The surface this nanobody covers on the Dysgonomonas energy transducer TonB takes in a loop stretch near the N-terminus, part of a helix, and a strand toward the C-terminus with the loop leading into it. It mixes hydrophobic side chains with polar and acidic ones. All structures and binding changes here are a computer model's predictions, not experimental observations.

The target is: MRSMFFYLFFYIAIICNAQTNGNVLITTEPMPTYPGGESALYSFIEKNLEYPKSVQKQGIEGQVVVQFNIAPNGEVVNVRIKEGLESSCDSAVVRMVKMMPKWIPVNKNRLSDEFTLPVIFKLKSE

The starting nanobody is: QVQLQESGGGLVQAGGSLRLSCAASGSISSVYAMGWYRQAPGKEREFVAAISFIGMTNYADSVKGRFTISRDNAKNTVYLQMNSLKPEDTAVYYCAVRLSEESPEVYWGQGTQVTVSS

Here is the predicted structure of the unmutated complex.
Amino acid sequence: MRSMFFYLFFYIAIICNAQTNGNVLITTEPMPTYPGGESALYSFIEKNLEYPKSVQKQGIEGQVVVQFNIAPNGEVVNVRIKEGLESSCDSAVVRMVKMMPKWIPVNKNRLSDEFTLPVIFKLKSE
Amino acid sequence: QVQLQESGGGLVQAGGSLRLSCAASGSISSVYAMGWYRQAPGKEREFVAAISFIGMTNYADSVKGRFTISRDNAKNTVYLQMNSLKPEDTAVYYCAVRLSEESPEVYWGQGTQVTVSS
């Protein structure tokens, strides 16, 4: 319900852009949403990200930045690495993103704008 | 009450770089989304970039590849790295935040001037 409300405000703000301040972050961007919100997306990443043991043993930490679009049917498409860390980490991130459930799309007729998601590889303390 | 403190604006030559920052403070526990809008004289305010709590980003087409948004969740601070600046980027840049995914309320900064000379 509130996600629907947020997307409605986004459309209204874009339409109003021609008259006044035109746009605000108040639900203002028509963006697909992950089912269950960002907390569910965070939990999905935490549960499904594979941190390769060989990379862990090398003490390699860092960030992989992945990009993708959401198709009109909610599927994640066009998955690619924008900024890599290490090839096995990069591959693990691509596999994880491709495992995502269908997102809730905004526009049934076209791809979403490109999403950029950072994924953090961090060793446990000690 | 949410307070937004913007900094980093200024005058720069075309092709140069600037880094904006905006710290959110007050009676807040976390900030769901943070972003930047801009408004040139005589024009409507337009979206520049936004970043969610987990770091997912979105950019206006006019700035893709040149601007990078990032955030520090511990400091409730958003940054905008602006590279390859063009005169058309000249505007007042406004920080904007939403405190929760459920609430439509947006809090705005006072703005910081960015001027790109040709």

Numbering runs sequentially along each chain, with no antibody scheme. The starting nanobody can't be placed on the target with confidence. Each candidate adds one mutation to the working design, meaning the best so far, and is compared with it.

I'd call p.Ser52Thr, in CDR2, a predicted winner for binding. The nanobody now docks credibly, with Thr52 resting against the target's Met31 and Glu38 and hydrogen-bonding to Glu38. Threonine keeps serine's hydroxyl and adds a methyl, which plausibly suits a spot between a carboxylate and a greasy side chain. This becomes the working design.

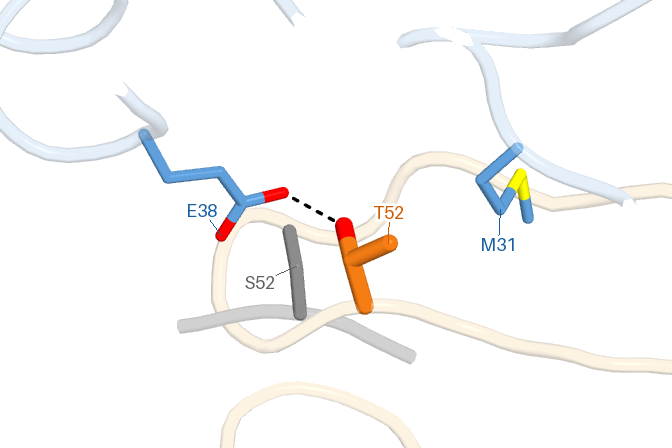
Close-up of p.Ser52Thr by the target's Met31 and Glu38, with the old side chain gray, the new one orange and target residues blue. These views use one predicted model apiece and draw its polar contacts as dashes; the description keeps to bonds found in a majority of the models.

The CDR2 mutation p.Asn58Thr renders the modelled binder stickier. Both residues lie against the target's Met31 and Phe115, but asparagine hydrogen-bonds to the backbone of Pro30, and threonine to that of Glu114. The gain may come from tying CDR2 to the target's strand. Thr58 is carried forward.

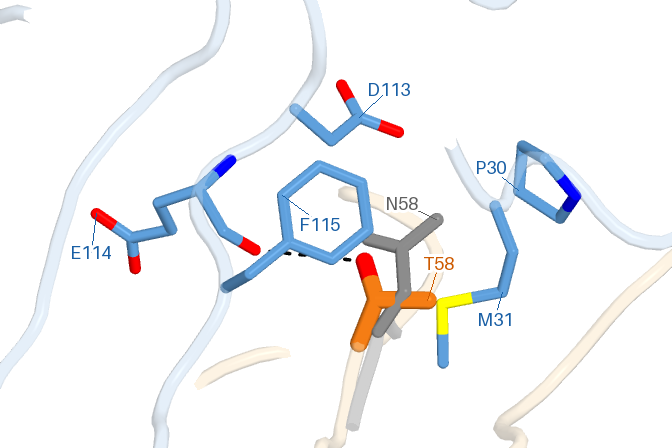
p.Asn58Thr with the target's Pro30, Met31, Glu114 and Phe115.

In the p.Gly55Gln variant, the predicted interaction is greatly weakened. Gly55, in CDR2, only grazes the target's Thr116 and Pro118, yet glutamine leaves no reliable docking. Perhaps there is no room for a side chain, or the loop needs glycine's backbone freedom. Glycine stays.

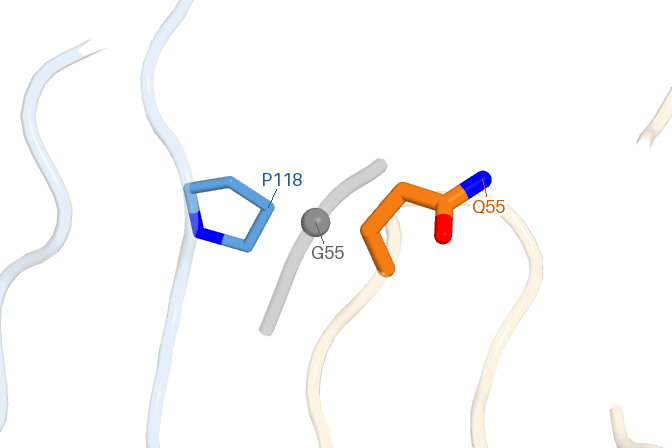
p.Gly55Gln beside the target's Pro118.

Next door, p.Ile54Glu comes out a heavy loser for predicted binding. Ile54 leans on Glu38 and Leu41 of the target helix, and its backbone hydrogen-bonds to Glu38. With glutamate, the model can't settle on a complex. An acid beside another acid and a leucine is a likely mismatch, so isoleucine remains.

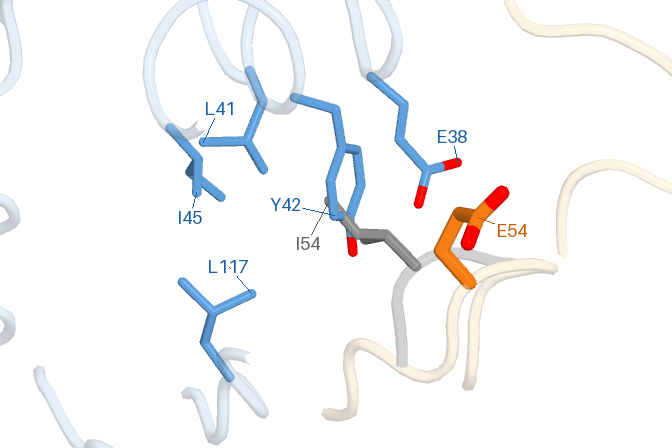
p.Ile54Glu among the target's Glu38, Leu41, Tyr42 and Leu117.

In CDR3, p.Glu101Lys makes the binder far less sticky in the model. Glu101 sits uncomfortably near the like charge of the target's Glu38, but it also nestles against Gly37 and Glu38 and hydrogen-bonds to the Glu38 backbone. Lysine gives no trustworthy docking, possibly because it can't accept that hydrogen bond. Glu101 is kept.

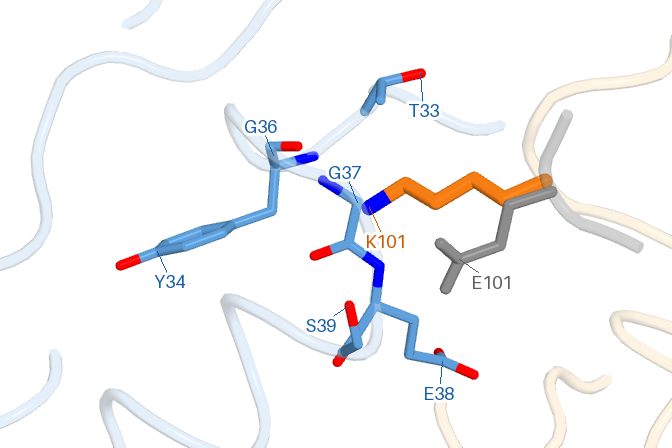
p.Glu101Lys, overlaid on the earlier design's pose, near the target's Gly37, Glu38 and Ser39.

With p.Thr57Ser, in CDR2, the computed interaction is strengthened. The backbone-to-backbone hydrogen bond with the target's Thr116 persists, while a further hydrogen bond to Thr116 disappears, as does binder Glu101's packing against Glu38. Those losses don't explain an improvement. Ser57 joins the working design.

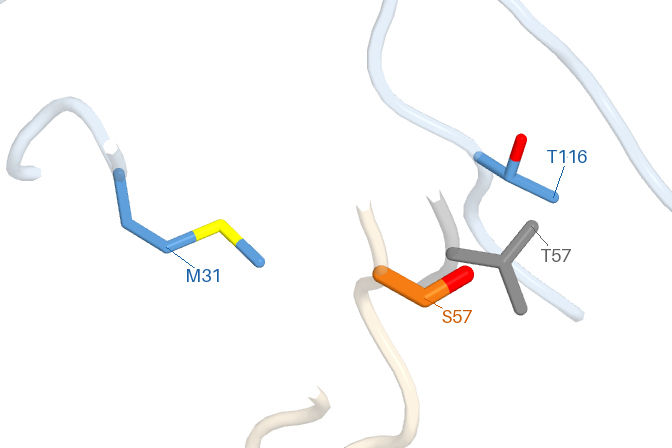
p.Thr57Ser with the target's Met31 and Thr116.

I'd call p.Ser57Ile a predicted loser. The backbone bond to Thr116 survives, but the nanobody shifts and its Met56 leaves the target's Pro32. Isoleucine and threonine both branch right next to the backbone, so bulk there may be what counts against them. Serine stays.

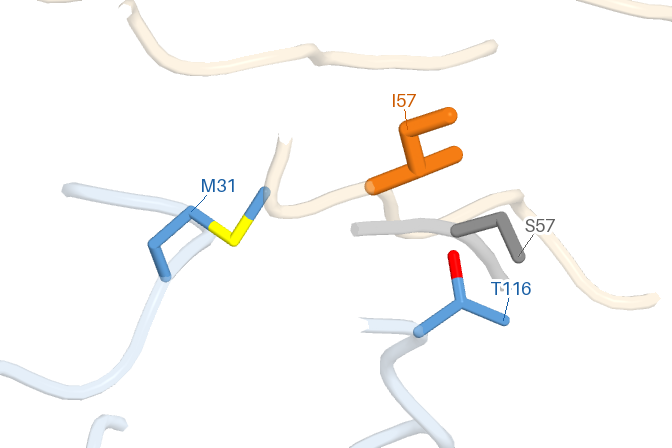
p.Ser57Ile with the target's Met31 and Thr116.

The reversion p.Thr52Ser leaves the modelled binder less sticky. Serine still hydrogen-bonds to the target's Glu38 but no longer reaches Met31. The binder moves: Ile54 loses its backbone bond to Glu38, Met56 trades Met31 and Pro32 for Leu41, and Glu101 regains its packing on Glu38. Threonine's methyl appears to help seat the loop, and it is retained.

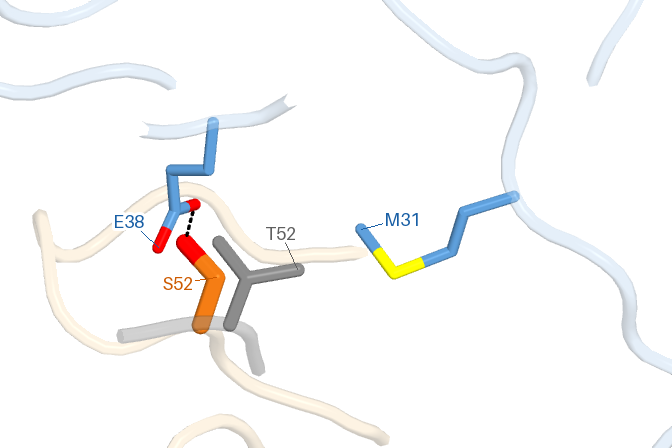
p.Thr52Ser between the target's Met31 and Glu38.

In the p.Ile54Arg variant, the predicted interaction is much weaker. Isoleucine by now touches the target's Glu38, Leu41, Tyr42 and Leu117. Arginine keeps Glu38 and Tyr42 but loses both leucines and the backbone bond, and the displaced binder also gives up Thr58's bond to Glu114. Since both charges fare badly, I infer that this position needs hydrophobic packing. Ile54 stays.

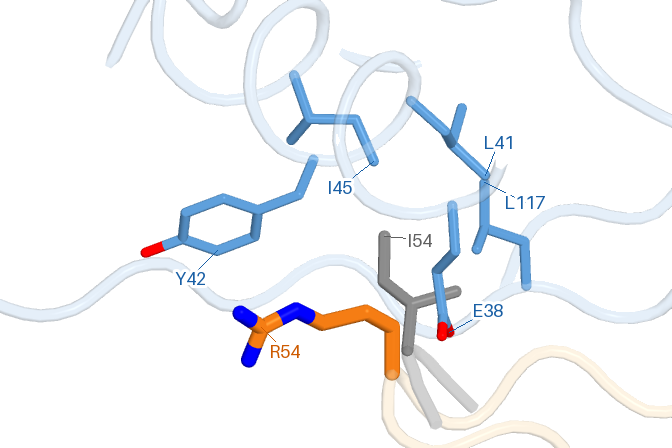
p.Ile54Arg among the target's Glu38, Leu41, Tyr42 and Leu117.

I'd call p.Ser57Ala about neutral for predicted binding. Alanine makes the same backbone bond to the target's Thr116, which suggests that the hydroxyl is dispensable and a small side chain is enough. The working design keeps serine.

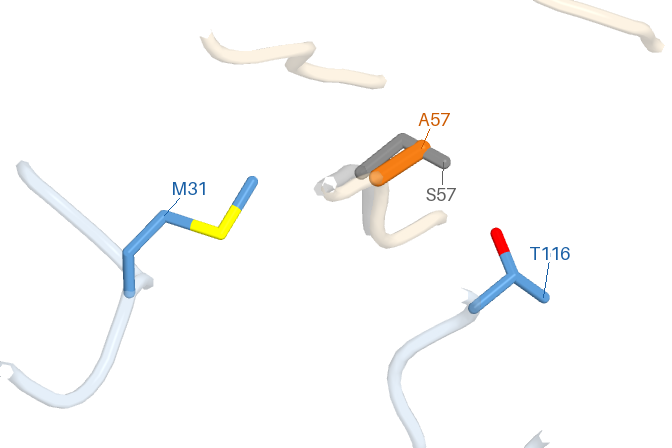
p.Ser57Ala with the target's Met31 and Thr116.

The CDR2 mutation p.Met56Arg renders the binder far less sticky, by the model's estimate. Met56 lies among the target's Met31, Pro32, Trp103 and Phe115, and with arginine no dependable complex emerges. Burying a long, charged side chain in that nonpolar cluster is probably too costly. The mutation is dropped.

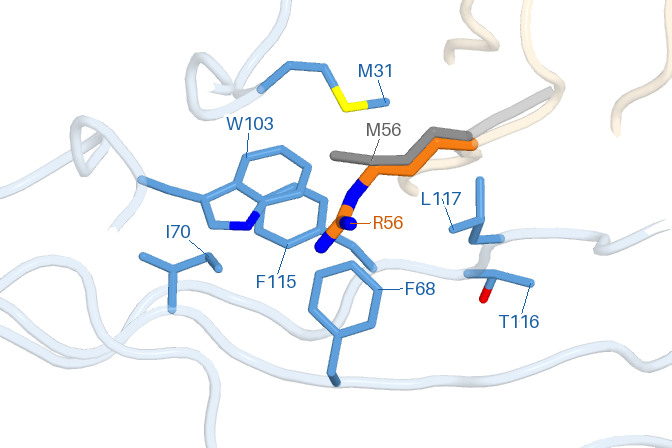
p.Met56Arg, overlaid on the earlier design's pose, near the target's Met31, Trp103, Phe115 and Leu117.

With p.Arg98His, in CDR3, the computed interaction is sharply weakened. Arg98 has no consistent target contact at this stage, and histidine merely brushes Ile26. The binder shifts, bringing its Val106 onto Ile26 but costing Ile54's bond to Glu38 and Met56's contacts with Met31 and Pro32. Position 98's own contacts don't account for this, so the effect may run through loop shape. Arginine remains.

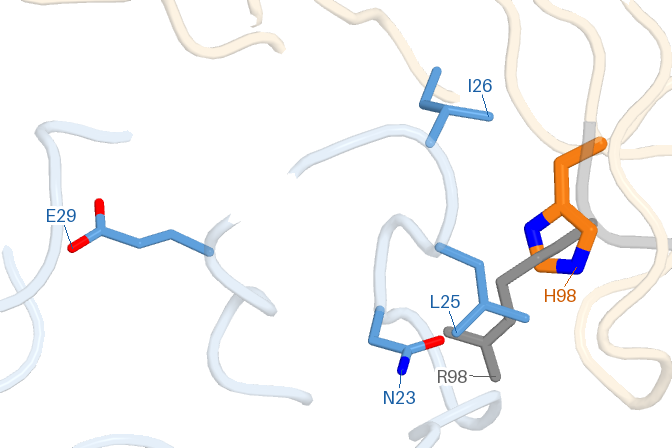
p.Arg98His near the target's Asn23, Leu25, Ile26 and Glu29.

I'd call p.Met56Leu a big predicted winner. Leucine keeps the target's Trp103 and Phe115, releases Met31 and Pro32, and picks up Leu117. As the nanobody resettles, framework Tyr37 meets the target's Ile26, and framework Phe47 meets Met31 and Leu111. Binder Thr52 leaves Met31, and binder Asp61 escapes the like charge of the target's Asp113. The compact, branched side chain seems to fit the cluster in a way that lets the framework engage. Leu56 is carried forward.

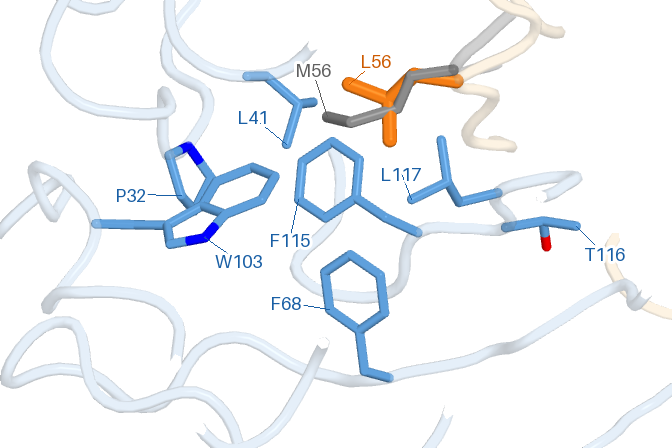
p.Met56Leu among the target's Pro32, Trp103, Phe115 and Leu117.

The reversion p.Thr58Asn makes the modelled binder much less sticky. Asparagine retains the target's Met31, Phe115 and the Glu114 backbone bond, but lacks the hydrogen bond threonine now makes to Ser112. The binder slips, pulling its Phe47 off Met31 and Leu111 and its Ala50 off Leu25. Threonine leads in both comparisons, so I suspect its shorter shape matters beyond any one bond. It stays.

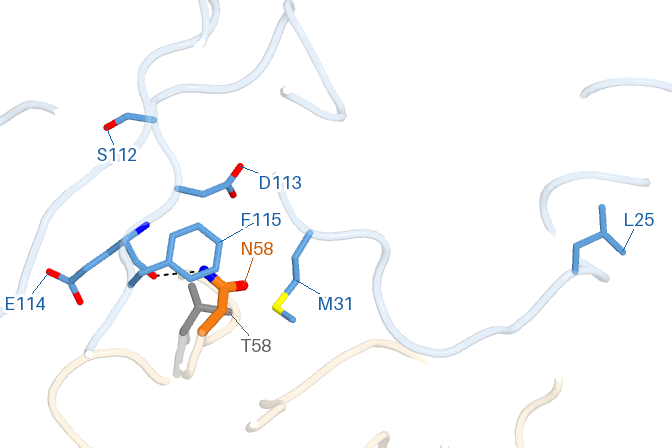
p.Thr58Asn with the target's Met31, Ser112, Glu114 and Phe115.

In the p.Ile54Val variant, the predicted interaction is weakened. Valine keeps the backbone bond and the packing on the target's Glu38 and Tyr42, but falls short of Leu41. In the shifted complex, binder Thr52 and Phe53 gain contacts, while Tyr37 loses the target's Thr27 and Phe47 trades Met31 and Leu111 for Pro30. Isoleucine's extra carbon apparently matters, and it is kept.

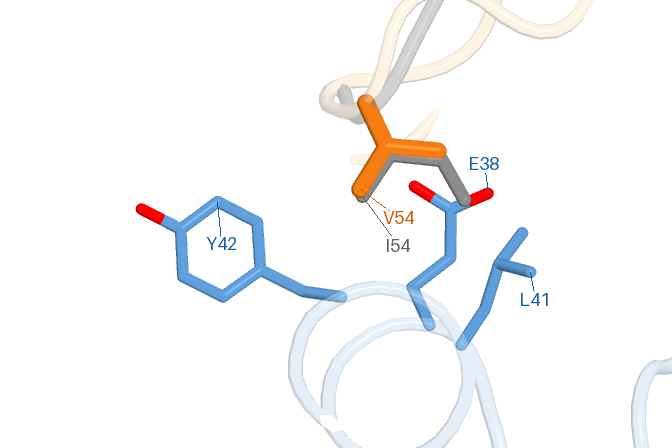
p.Ile54Val by the target's Glu38, Leu41 and Tyr42, with the old binder overlaid on the new pose.

The best design overall carries p.Ser52Thr, p.Met56Leu, p.Thr57Ser and p.Asn58Thr. It is predicted to bind far better than the start, with a confidently modelled interface.

Its sequence is: QVQLQESGGGLVQAGGSLRLSCAASGSISSVYAMGWYRQAPGKEREFVAAITFIGLSTYADSVKGRFTISRDNAKNTVYLQMNSLKPEDTAVYYCAVRLSEESPEVYWGQGTQVTVSS

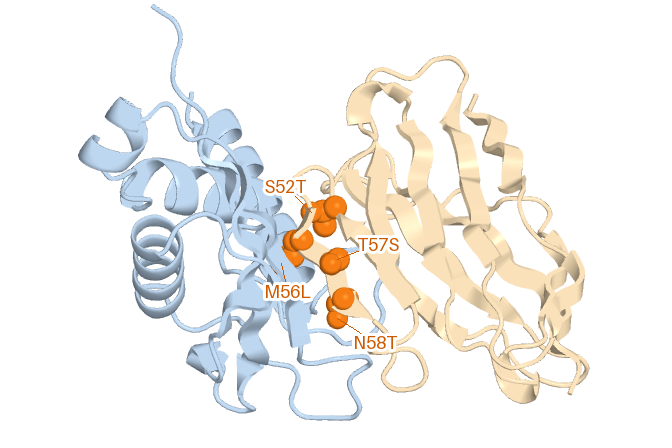
The final complex, with the target pale blue, the binder pale orange and side chains that differ from the start as orange spheres.

For this target, the predictions favor an interface built around CDR2. They prefer leucine at binder position 56, against the target's Trp103, Phe115 and Leu117, and isoleucine at 54, reaching Leu41 and Tyr42. Threonine suits 52, where it hydrogen-bonds to Glu38, and 58, where it bonds to Ser112 and the Glu114 backbone. Position 57 pairs with Thr116 through its backbone and does best with serine or alanine, while 55 is best left as glycine.

Outside CDR2, the predictions favor keeping Glu101 against the target's Gly37 and Glu38, and Arg98, which ends up touching Ile26 and bonding to the Leu25 backbone. Binder Tyr32, Ala33, Tyr37 and Val106 also cover the target's N-terminal loop stretch, and Phe47 covers Met31 and Leu111, though none of these is tested by mutation. The model disfavors charge at 54, arginine at 56, branched bulk at 57, and trimming a carbon from 52 or 54. It also argues against adding a positive charge just because the target's Glu38 is nearby.